Mutations in an antibody Fv modeled against the sulfurtransferase subunit TusB

The starting design is an antibody Fv that sits across the strands and an adjoining helix of TusB, a sulfurtransferase complex subunit from Gammaproteobacteria. All structures here are computed models, and all binding outcomes are predictions drawn from them, not measurements.

Target sequence: MPALHLLANPEAARTCLLAASDGDAVLLIGDGVFARRIAGRSGIRFGVLKDDAASRGLEPMAGLEVLTYDGFVEWVANFAKTVTWR

Starting design: VH: EVQLQQSGAELVKPGASVKLSCKASGYTFTSSYMHWVKQRPGRGLEWIGRINADNGITKYNLKFKSKATLTVDKPSSTAYMQLSSLTSEDSAVYYCAREPISNPPSIDYWGQGTTLTVSS VL: QAVVTQESALTTSPGETVTLTCRSSTGDVAQYYIPNWVQEKPRHLFTGLIGGTTNRFPGVPARFSGSLIGNKAALTITGAQTEDEAIYFCALIFDGAWVFGGGTKLTVL

A model of the two together, with the target as the first chain:
Amino acid sequence: MPALHLLANPEAARTCLLAASDGDAVLLIGDGVFARRIAGRSGIRFGVLKDDAASRGLEPMAGLEVLTYDGFVEWVANFAKTVTWR
Amino acid sequence: EVQLQQSGAELVKPGASVKLSCKASGYTFTSSYMHWVKQRPGRGLEWIGRINADNGITKYNLKFKSKATLTVDKPSSTAYMQLSSLTSEDSAVYYCAREPISNPPSIDYWGQGTTLTVSS
Amino acid sequence: QAVVTQESALTTSPGETVTLTCRSSTGDVAQYYIPNWVQEKPRHLFTGLIGGTTNRFPGVPARFSGSLIGNKAALTITGAQTEDEAIYFCALIFDGAWVFGGGTKLTVL
């Protein structure tokens, strides 16, 4: 069953990617937006919350799908489970 | 082997409604969004909206929010678009197109199109 | 809503390299959008070429490549062929919403 990984701690990025399987998604939230250079991987969808990046003075990097809060709620509904990386 | 087979051409009168279909095969229907796109001659492509084939959640272009209603039937792997209160502005070719949910945003396969003619 | 702008027409010759561009009225493509490229051939034959900025779909010839150049998305055809004569649309994606450009008619003479 596909999982949505909420990356809230940039230092957990490597562990998050090792745990993610094809069909999963990774969404950068909170301080996790500092991992915005996270490498893309075939079979995984990568996103970033616009407001969390903007409030930290960060521009999203190419290859990350930019989501509003409404888009975040939709992603939560699209996956069987959600795993948060704090 | 991915195929999106759309319903045949429609000739309808102004004020009516029409329901267009898009039958998917060759992939897991519930693992993708289905998009609908409008094409008029000389006017390029207009994105109408998309539906998650698993949970039915939709997102619409605001221009089409009161015009189009997107639905799916999971057992038949078929997506539908209903267009209401038809006018001559709705005469166009309409396409369904697939976007896998897990990959970076990508519309990879397109249906053959359905021509809708709204005529009095 | 953003307006997505493409060159209306370009002409090239067989063997030449041509680059089509795609920009948004609301910001730099690299910062806010994921581009897709689609080819339309006669009789409404639509084929996806590039998704996720650079990812070529299976079966798409290697001469097609996607990139970001400055504030725009770019589709480059390296060594254009006569069968590449088509209309090319870009689409820019933000928050799950798609906006198509007006399309570029590529003529190969």

Binder residues are marked HC (heavy chain) or LC (light chain) and numbered sequentially along each chain, not by an antibody scheme. Unmarked residues belong to the target. HC Y33 and CDR-H2 meet the helix carrying E74, A77 and N78, while CDR-H3 lies over the strand residue R45. CDR-L1 reaches the stretch from E59 to E65, and CDR-L3 runs alongside V66, L67 and T68. Each mutant is built on and compared with the reference, the best design up to that point, which is initially the starting design.

The first mutant is HC P104S/LC D95L. HC P104, in CDR-H3, only grazes I44. LC D95, in CDR-L3, pairs its backbone with that of V66, rests against L67 and T68, and hydrogen-bonds to T68, including its backbone. The likely effect of the pair is that binding gets much weaker. The model cannot place this mutant with confidence, so its contacts are unknown. Leucine lacks the polar side chain that aspartate offers T68, which is a plausible cause, although the loss of the proline may also contribute.

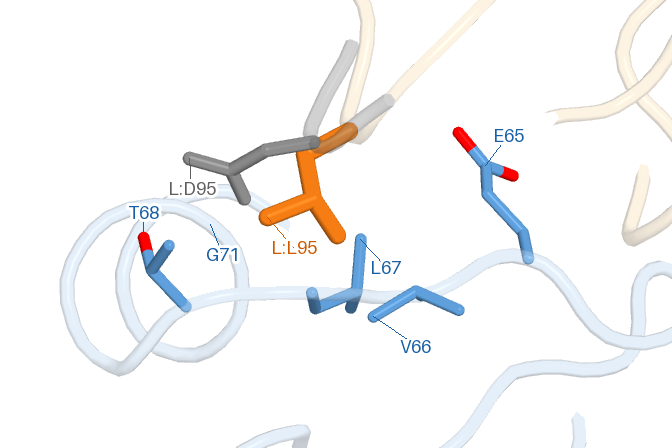
LC D95L laid onto the reference pose beside V66, L67 and T68, with the old side chain gray, the new one orange and target residues blue. Each close-up shows one of several predicted models, with close polar atoms joined by dashes; only those that persist from model to model count as bonds in the text.

LC D95F changes the same aspartate, with its bonds to V66 and T68, on its own. It would seem from the prediction that this leaves affinity for the target far lower. Again no reliable binding arrangement emerges. A change at this position is thus enough to upset the modeled complex, probably because a large nonpolar ring cannot replace a small hydrogen-bond acceptor next to T68.

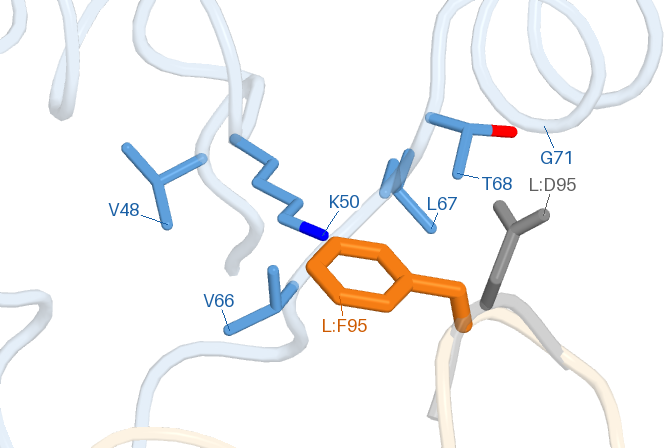
LC D95F laid onto the reference pose, with K50, V66, L67 and T68.

HC N103G removes a CDR-H3 side chain that makes only slight contact with G43 and R45. If this mutation is made, the binder is predicted to bind the target better. HC G103 forms a hydrogen bond to R45 through its backbone. Glycine can adopt backbone angles that other residues find costly, and this may let the loop settle around the arginine. The mutant becomes the reference.

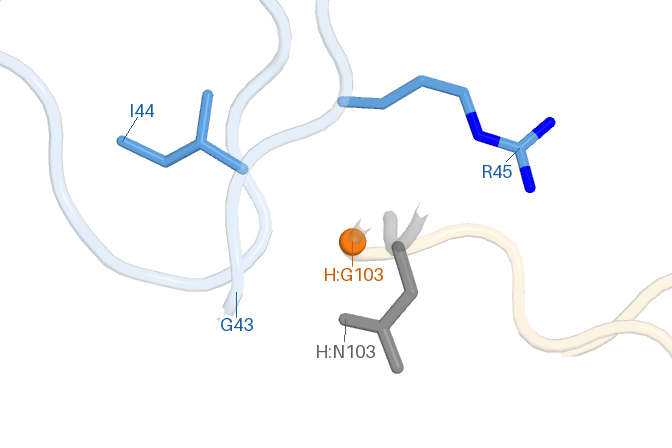
HC N103G beside G43, I44 and R45.

HC G103H/P104V replaces that glycine, now bonded to R45, and the neighboring proline, which brushes I44 and R45. Should the pair be adopted, the target is expected to be held more weakly. HC H103 keeps the backbone bond and HC V104 still grazes R45, so the contacts do little to explain the result. Glycine followed by proline may favor a turn that histidine and valine form less readily.

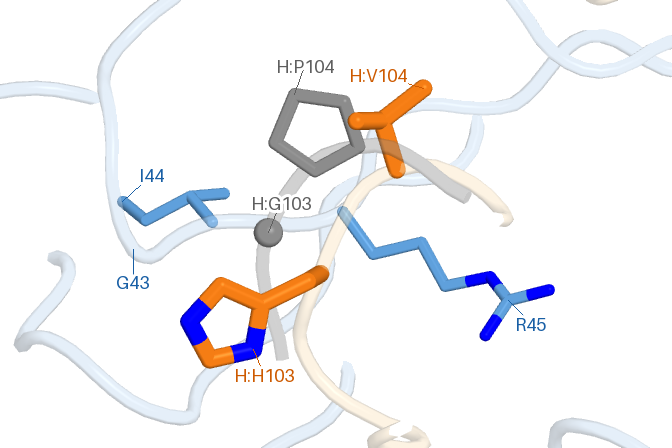
HC G103H/P104V with G43, I44 and R45.

LC Q31L/I34Y alters CDR-L1, where LC Q31 lies against E59 and LC I34 against G63, L64 and E65. The likely effect is that binding gets much weaker. LC L31 contacts P60 instead, and LC Y34 keeps the same partners as the isoleucine, but the backbone hydrogen bond between LC A30 and A62 disappears. The bulky tyrosine may push the loop out of position, though its effect cannot be separated from that of placing leucine near an acidic residue.

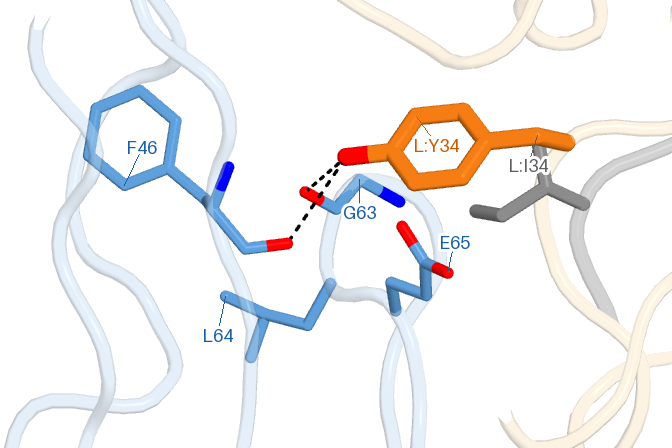
LC I34Y with F46, G63, L64 and E65.

HC R50S removes a CDR-H2 arginine that forms a salt bridge with E74 but also lies near the like-charged R45. In the model, this appears to leave affinity far lower. The serine has no lasting contact with the target, and LC F94 loses its contact with K50. HC K59 takes up a salt bridge with E74 without making good the loss. The arginine probably contributes more, through its charge or its support of nearby loops, than any repulsion from R45 costs.

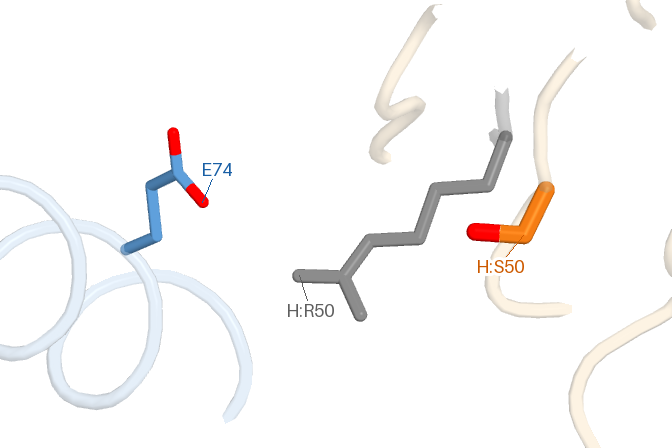
HC R50S and the target's E74.

HC P105R replaces a CDR-H3 proline that rests on R45 and E65. With this mutation, the binder is predicted to bind the target less well. The arginine keeps both partners and forms a salt bridge with E65, at the price of bringing positive charge near R45. The backbone of LC G96 also gains a bond to E65, while the HC Y33 hydrogen bond to N78 and the LC F94 contact with K50 are lost. The new charge pair may not repay the loss of a compact residue that stiffens the loop.

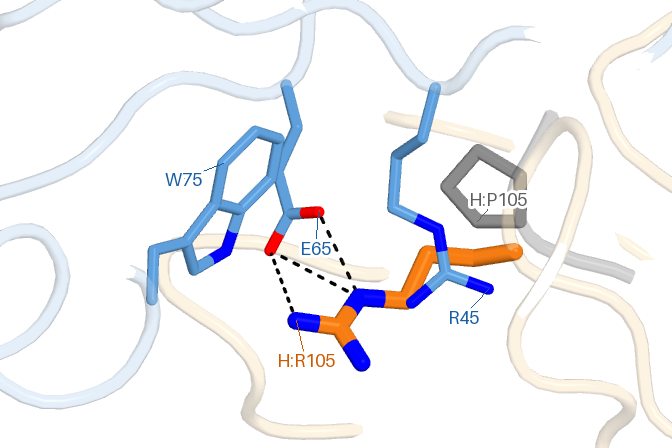
HC P105R with R45, E65 and W75.

HC N55Y changes a CDR-H2 asparagine that hydrogen-bonds to N78 and to the backbone of A77. Should it be adopted, the target is expected to be held about equally tightly. The tyrosine lies against N78 without either bond. Elsewhere, HC K59 pairs with E74 and HC S102 bonds to the G43 backbone, while HC Y33 loses its bond to N78, HC I101 its bond to R45, and HC P105 its contact with E65. Gains and losses seem to cancel, and the reference is unchanged.

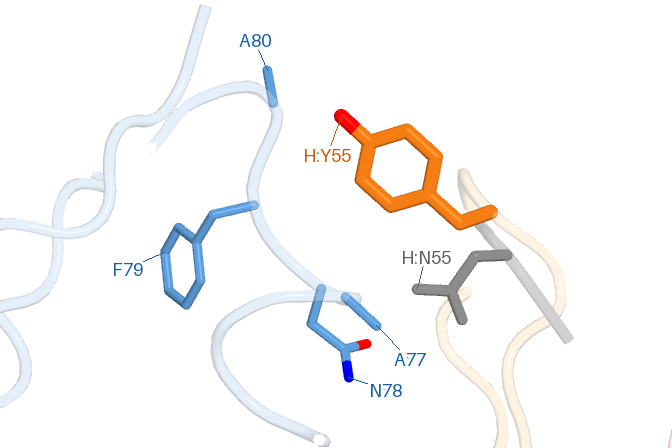
HC N55Y beside A77, N78, F79 and A80.

HC E99S/LC A30V changes a CDR-H3 glutamate that forms a salt bridge with R45 and a CDR-L1 alanine whose backbone pairs with that of A62. The likely effect is that binding gets much weaker. The model finds no dependable placement for this mutant. Serine cannot balance the charge of R45, and a branched valine could crowd the close approach to A62, so either mutation may be responsible.

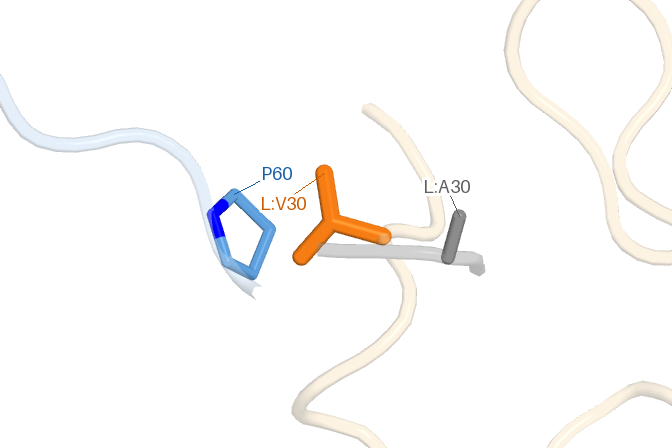
LC A30V and the target's P60.

HC S102G/G103P alters the middle of CDR-H3, where HC S102 lightly touches G23 and G43 and the HC G103 backbone bonds to R45. It would seem that the pair leaves predicted affinity lower. HC G102 makes no persistent contact, and HC P103 sits against G43, I44 and R45 without the hydrogen bond. The backbone bonds from HC P100 and HC I101 to R45 also go, as does the HC Y33 bond to N78, although HC K59 gains contact with E74. Moving the flexible position and adding a rigid one probably reshapes the loop so that its backbone no longer meets the arginine properly.

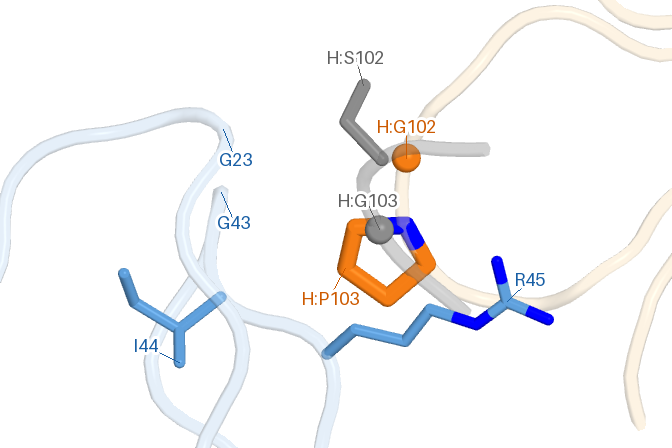
HC S102G/G103P with G23, G43, I44 and R45.

HC I57N/LC D95T combines a change in CDR-H2, where the isoleucine now just reaches A77 and N78, with another substitution of the aspartate bonded to V66 and T68. If both are made, the binder is predicted to bind far worse. The Fv shifts on the target, leaving HC N57 in marginal contact with E74 and LC T95 with V66. The LC Q31 contact with E59 and the LC F94 contact with K50 are lost. Threonine is small and polar, yet the T68 bonds are gone, which suggests a need for the shape or charge of aspartate. HC I57N may share the responsibility.

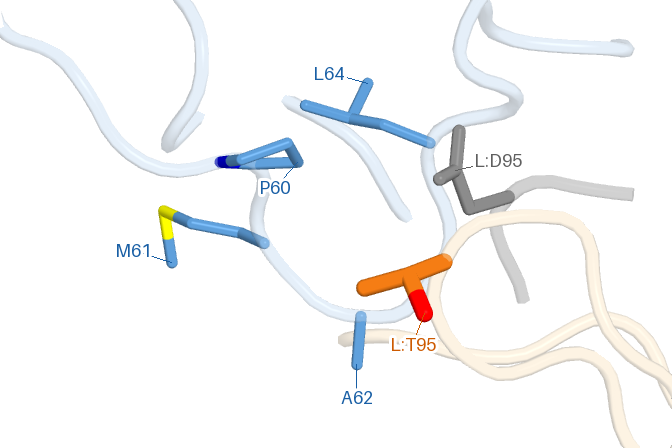
LC D95T near P60, M61, A62 and L64, with the reference binder laid onto the mutant's pose.

LC I34L/I93R changes the CDR-L1 isoleucine lying on G63, L64 and E65 and a CDR-L3 isoleucine at the fringe of E65. Should the pair be adopted, the target is expected to be held more tightly. LC L34 keeps the same partners, while LC R93 lies along E65 and forms a salt bridge with it, despite the nearby R45. LC G96 gains a backbone bond to E65, and HC K59 a salt bridge with E74. The HC Y33 bond to N78 and the HC P105 contact with E65 are lost, and HC R50 is no longer close to R45. The E65 salt bridge is a plausible source of the gain, since unlike in HC P105R it comes without giving up a proline, but neither mutation is tested alone. This mutant becomes the reference.

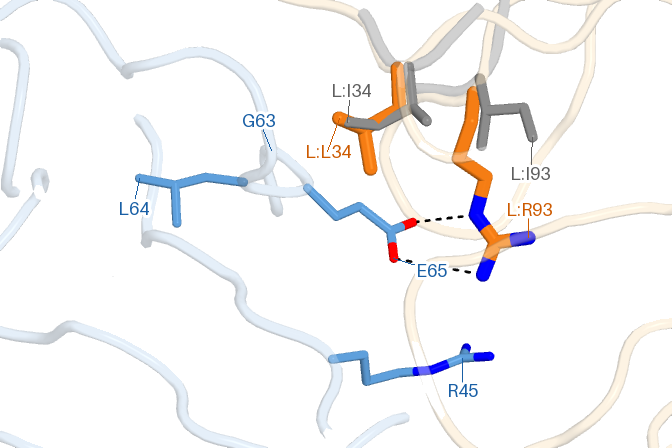
LC I34L/I93R with R45, G63, L64 and E65.

HC N55R/LC F94Y changes the CDR-H2 asparagine, which in this reference only skims A77 and N78, and a CDR-L3 phenylalanine that rests on V66 and T68. The likely effect is that binding gets stronger. HC R55 hydrogen-bonds to the A77 backbone and lies against N78, which HC I57 now also contacts. LC Y94 stays on V66 and adds a hydrogen bond to K50, while LC D95 loses a bond to the G71 backbone. Arginine suits a backbone carbonyl near the end of a helix, and tyrosine adds a hydroxyl while preserving the ring, so either or both may help. Both are carried into the new reference.

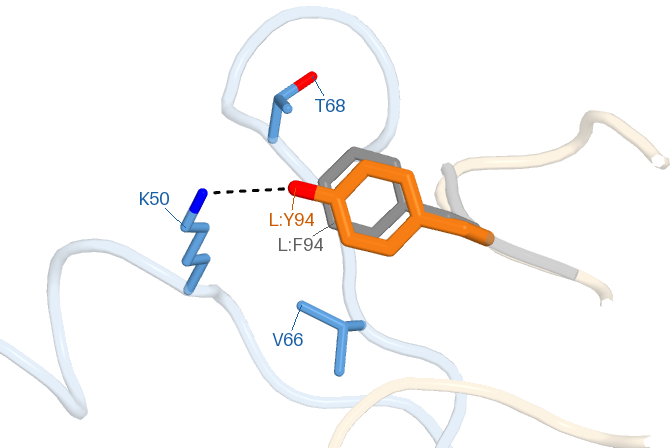
LC F94Y with K50, V66 and T68.

LC L34F enlarges the leucine that contacts G63, L64 and E65. It would seem that this leaves modeled affinity far lower. The phenylalanine keeps L64 and E65 but loses G63. LC Q31 gains contact with A62 and LC Y32 with V66, yet the LC A30 backbone bond to A62 and the bonds from HC S102 and HC G103 to G43 are lost. The A62 bond also vanishes in the LC I34Y-containing mutant, which suggests that an aromatic ring here is too large and displaces the neighboring loops.

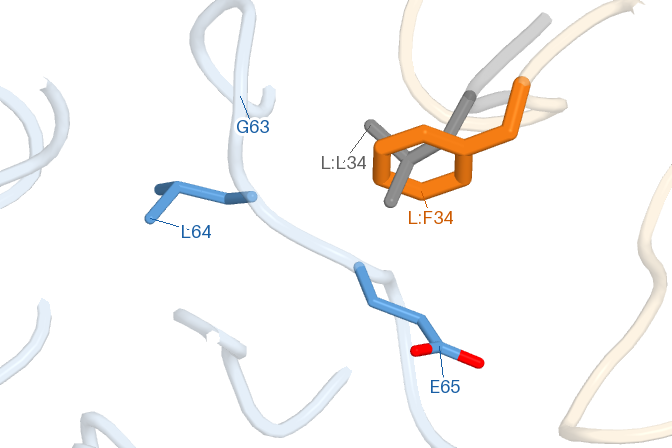
LC L34F against G63, L64 and E65.

HC S106E adds a negative charge at a CDR-H3 position that has no regular contact with the target. If it is made, the binder is predicted to bind about equally well. The glutamate finds no steady partner either, which probably explains the lack of effect, and it is not retained.

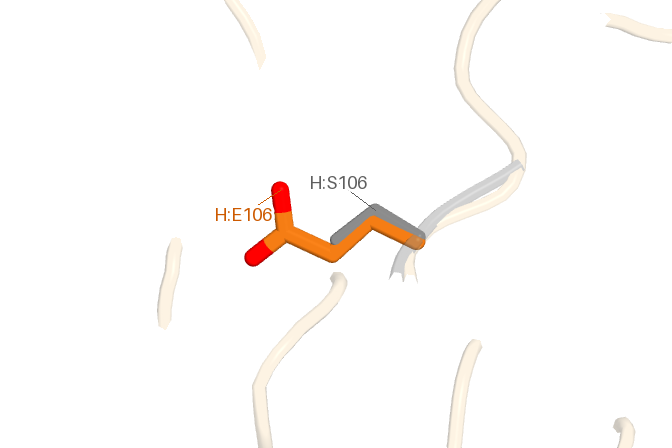
HC S106E, with no target residue close enough to be drawn.

The best design overall carries HC N55R/N103G and LC I34L/I93R/F94Y. It is predicted to bind far better than the starting design, and its interface is modeled with confidence.

Final design: VH: EVQLQQSGAELVKPGASVKLSCKASGYTFTSSYMHWVKQRPGRGLEWIGRINADRGITKYNLKFKSKATLTVDKPSSTAYMQLSSLTSEDSAVYYCAREPISGPPSIDYWGQGTTLTVSS VL: QAVVTQESALTTSPGETVTLTCRSSTGDVAQYYLPNWVQEKPRHLFTGLIGGTTNRFPGVPARFSGSLIGNKAALTITGAQTEDEAIYFCALRYDGAWVFGGGTKLTVL

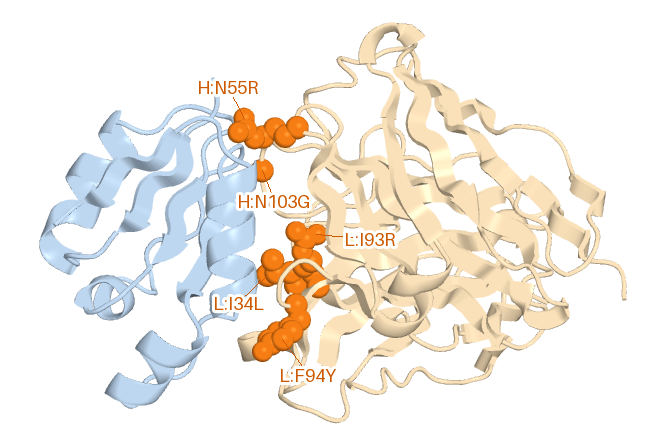
The whole final complex, with the target pale blue, the binder pale orange and side chains that differ from the start as orange spheres.

Against TusB, the predictions favor a CDR-H3 that meets R45 with an acidic side chain at HC 99 and with backbone hydrogen bonds from HC 100, 101 and 103. Glycine is preferred at HC 103 and proline at HC 105, and the proline at HC 104 is best left in place. Along the strand from E65 to L67 and on to T68, the favored set is aspartate at LC 95, a medium-sized aliphatic residue at LC 34, arginine at LC 93 for E65 and tyrosine at LC 94 for K50, with the LC A30 backbone close to A62. The arginine and tyrosine are supported only as members of paired mutations.

On the helix, the final model uses HC K59 for E74 and HC N52 for N78, with a fairly tolerant HC 55 reaching A77 as arginine. HC R50 is worth keeping, although it has no clear target contact in that model. The predictions argue against replacing LC D95, putting an aromatic ring at LC 34, shortening HC R50 to serine or rearranging the glycine and prolines of CDR-H3. They also give no reason to add a charge that lacks a partner, or to gain a salt bridge at the expense of a residue that shapes a loop.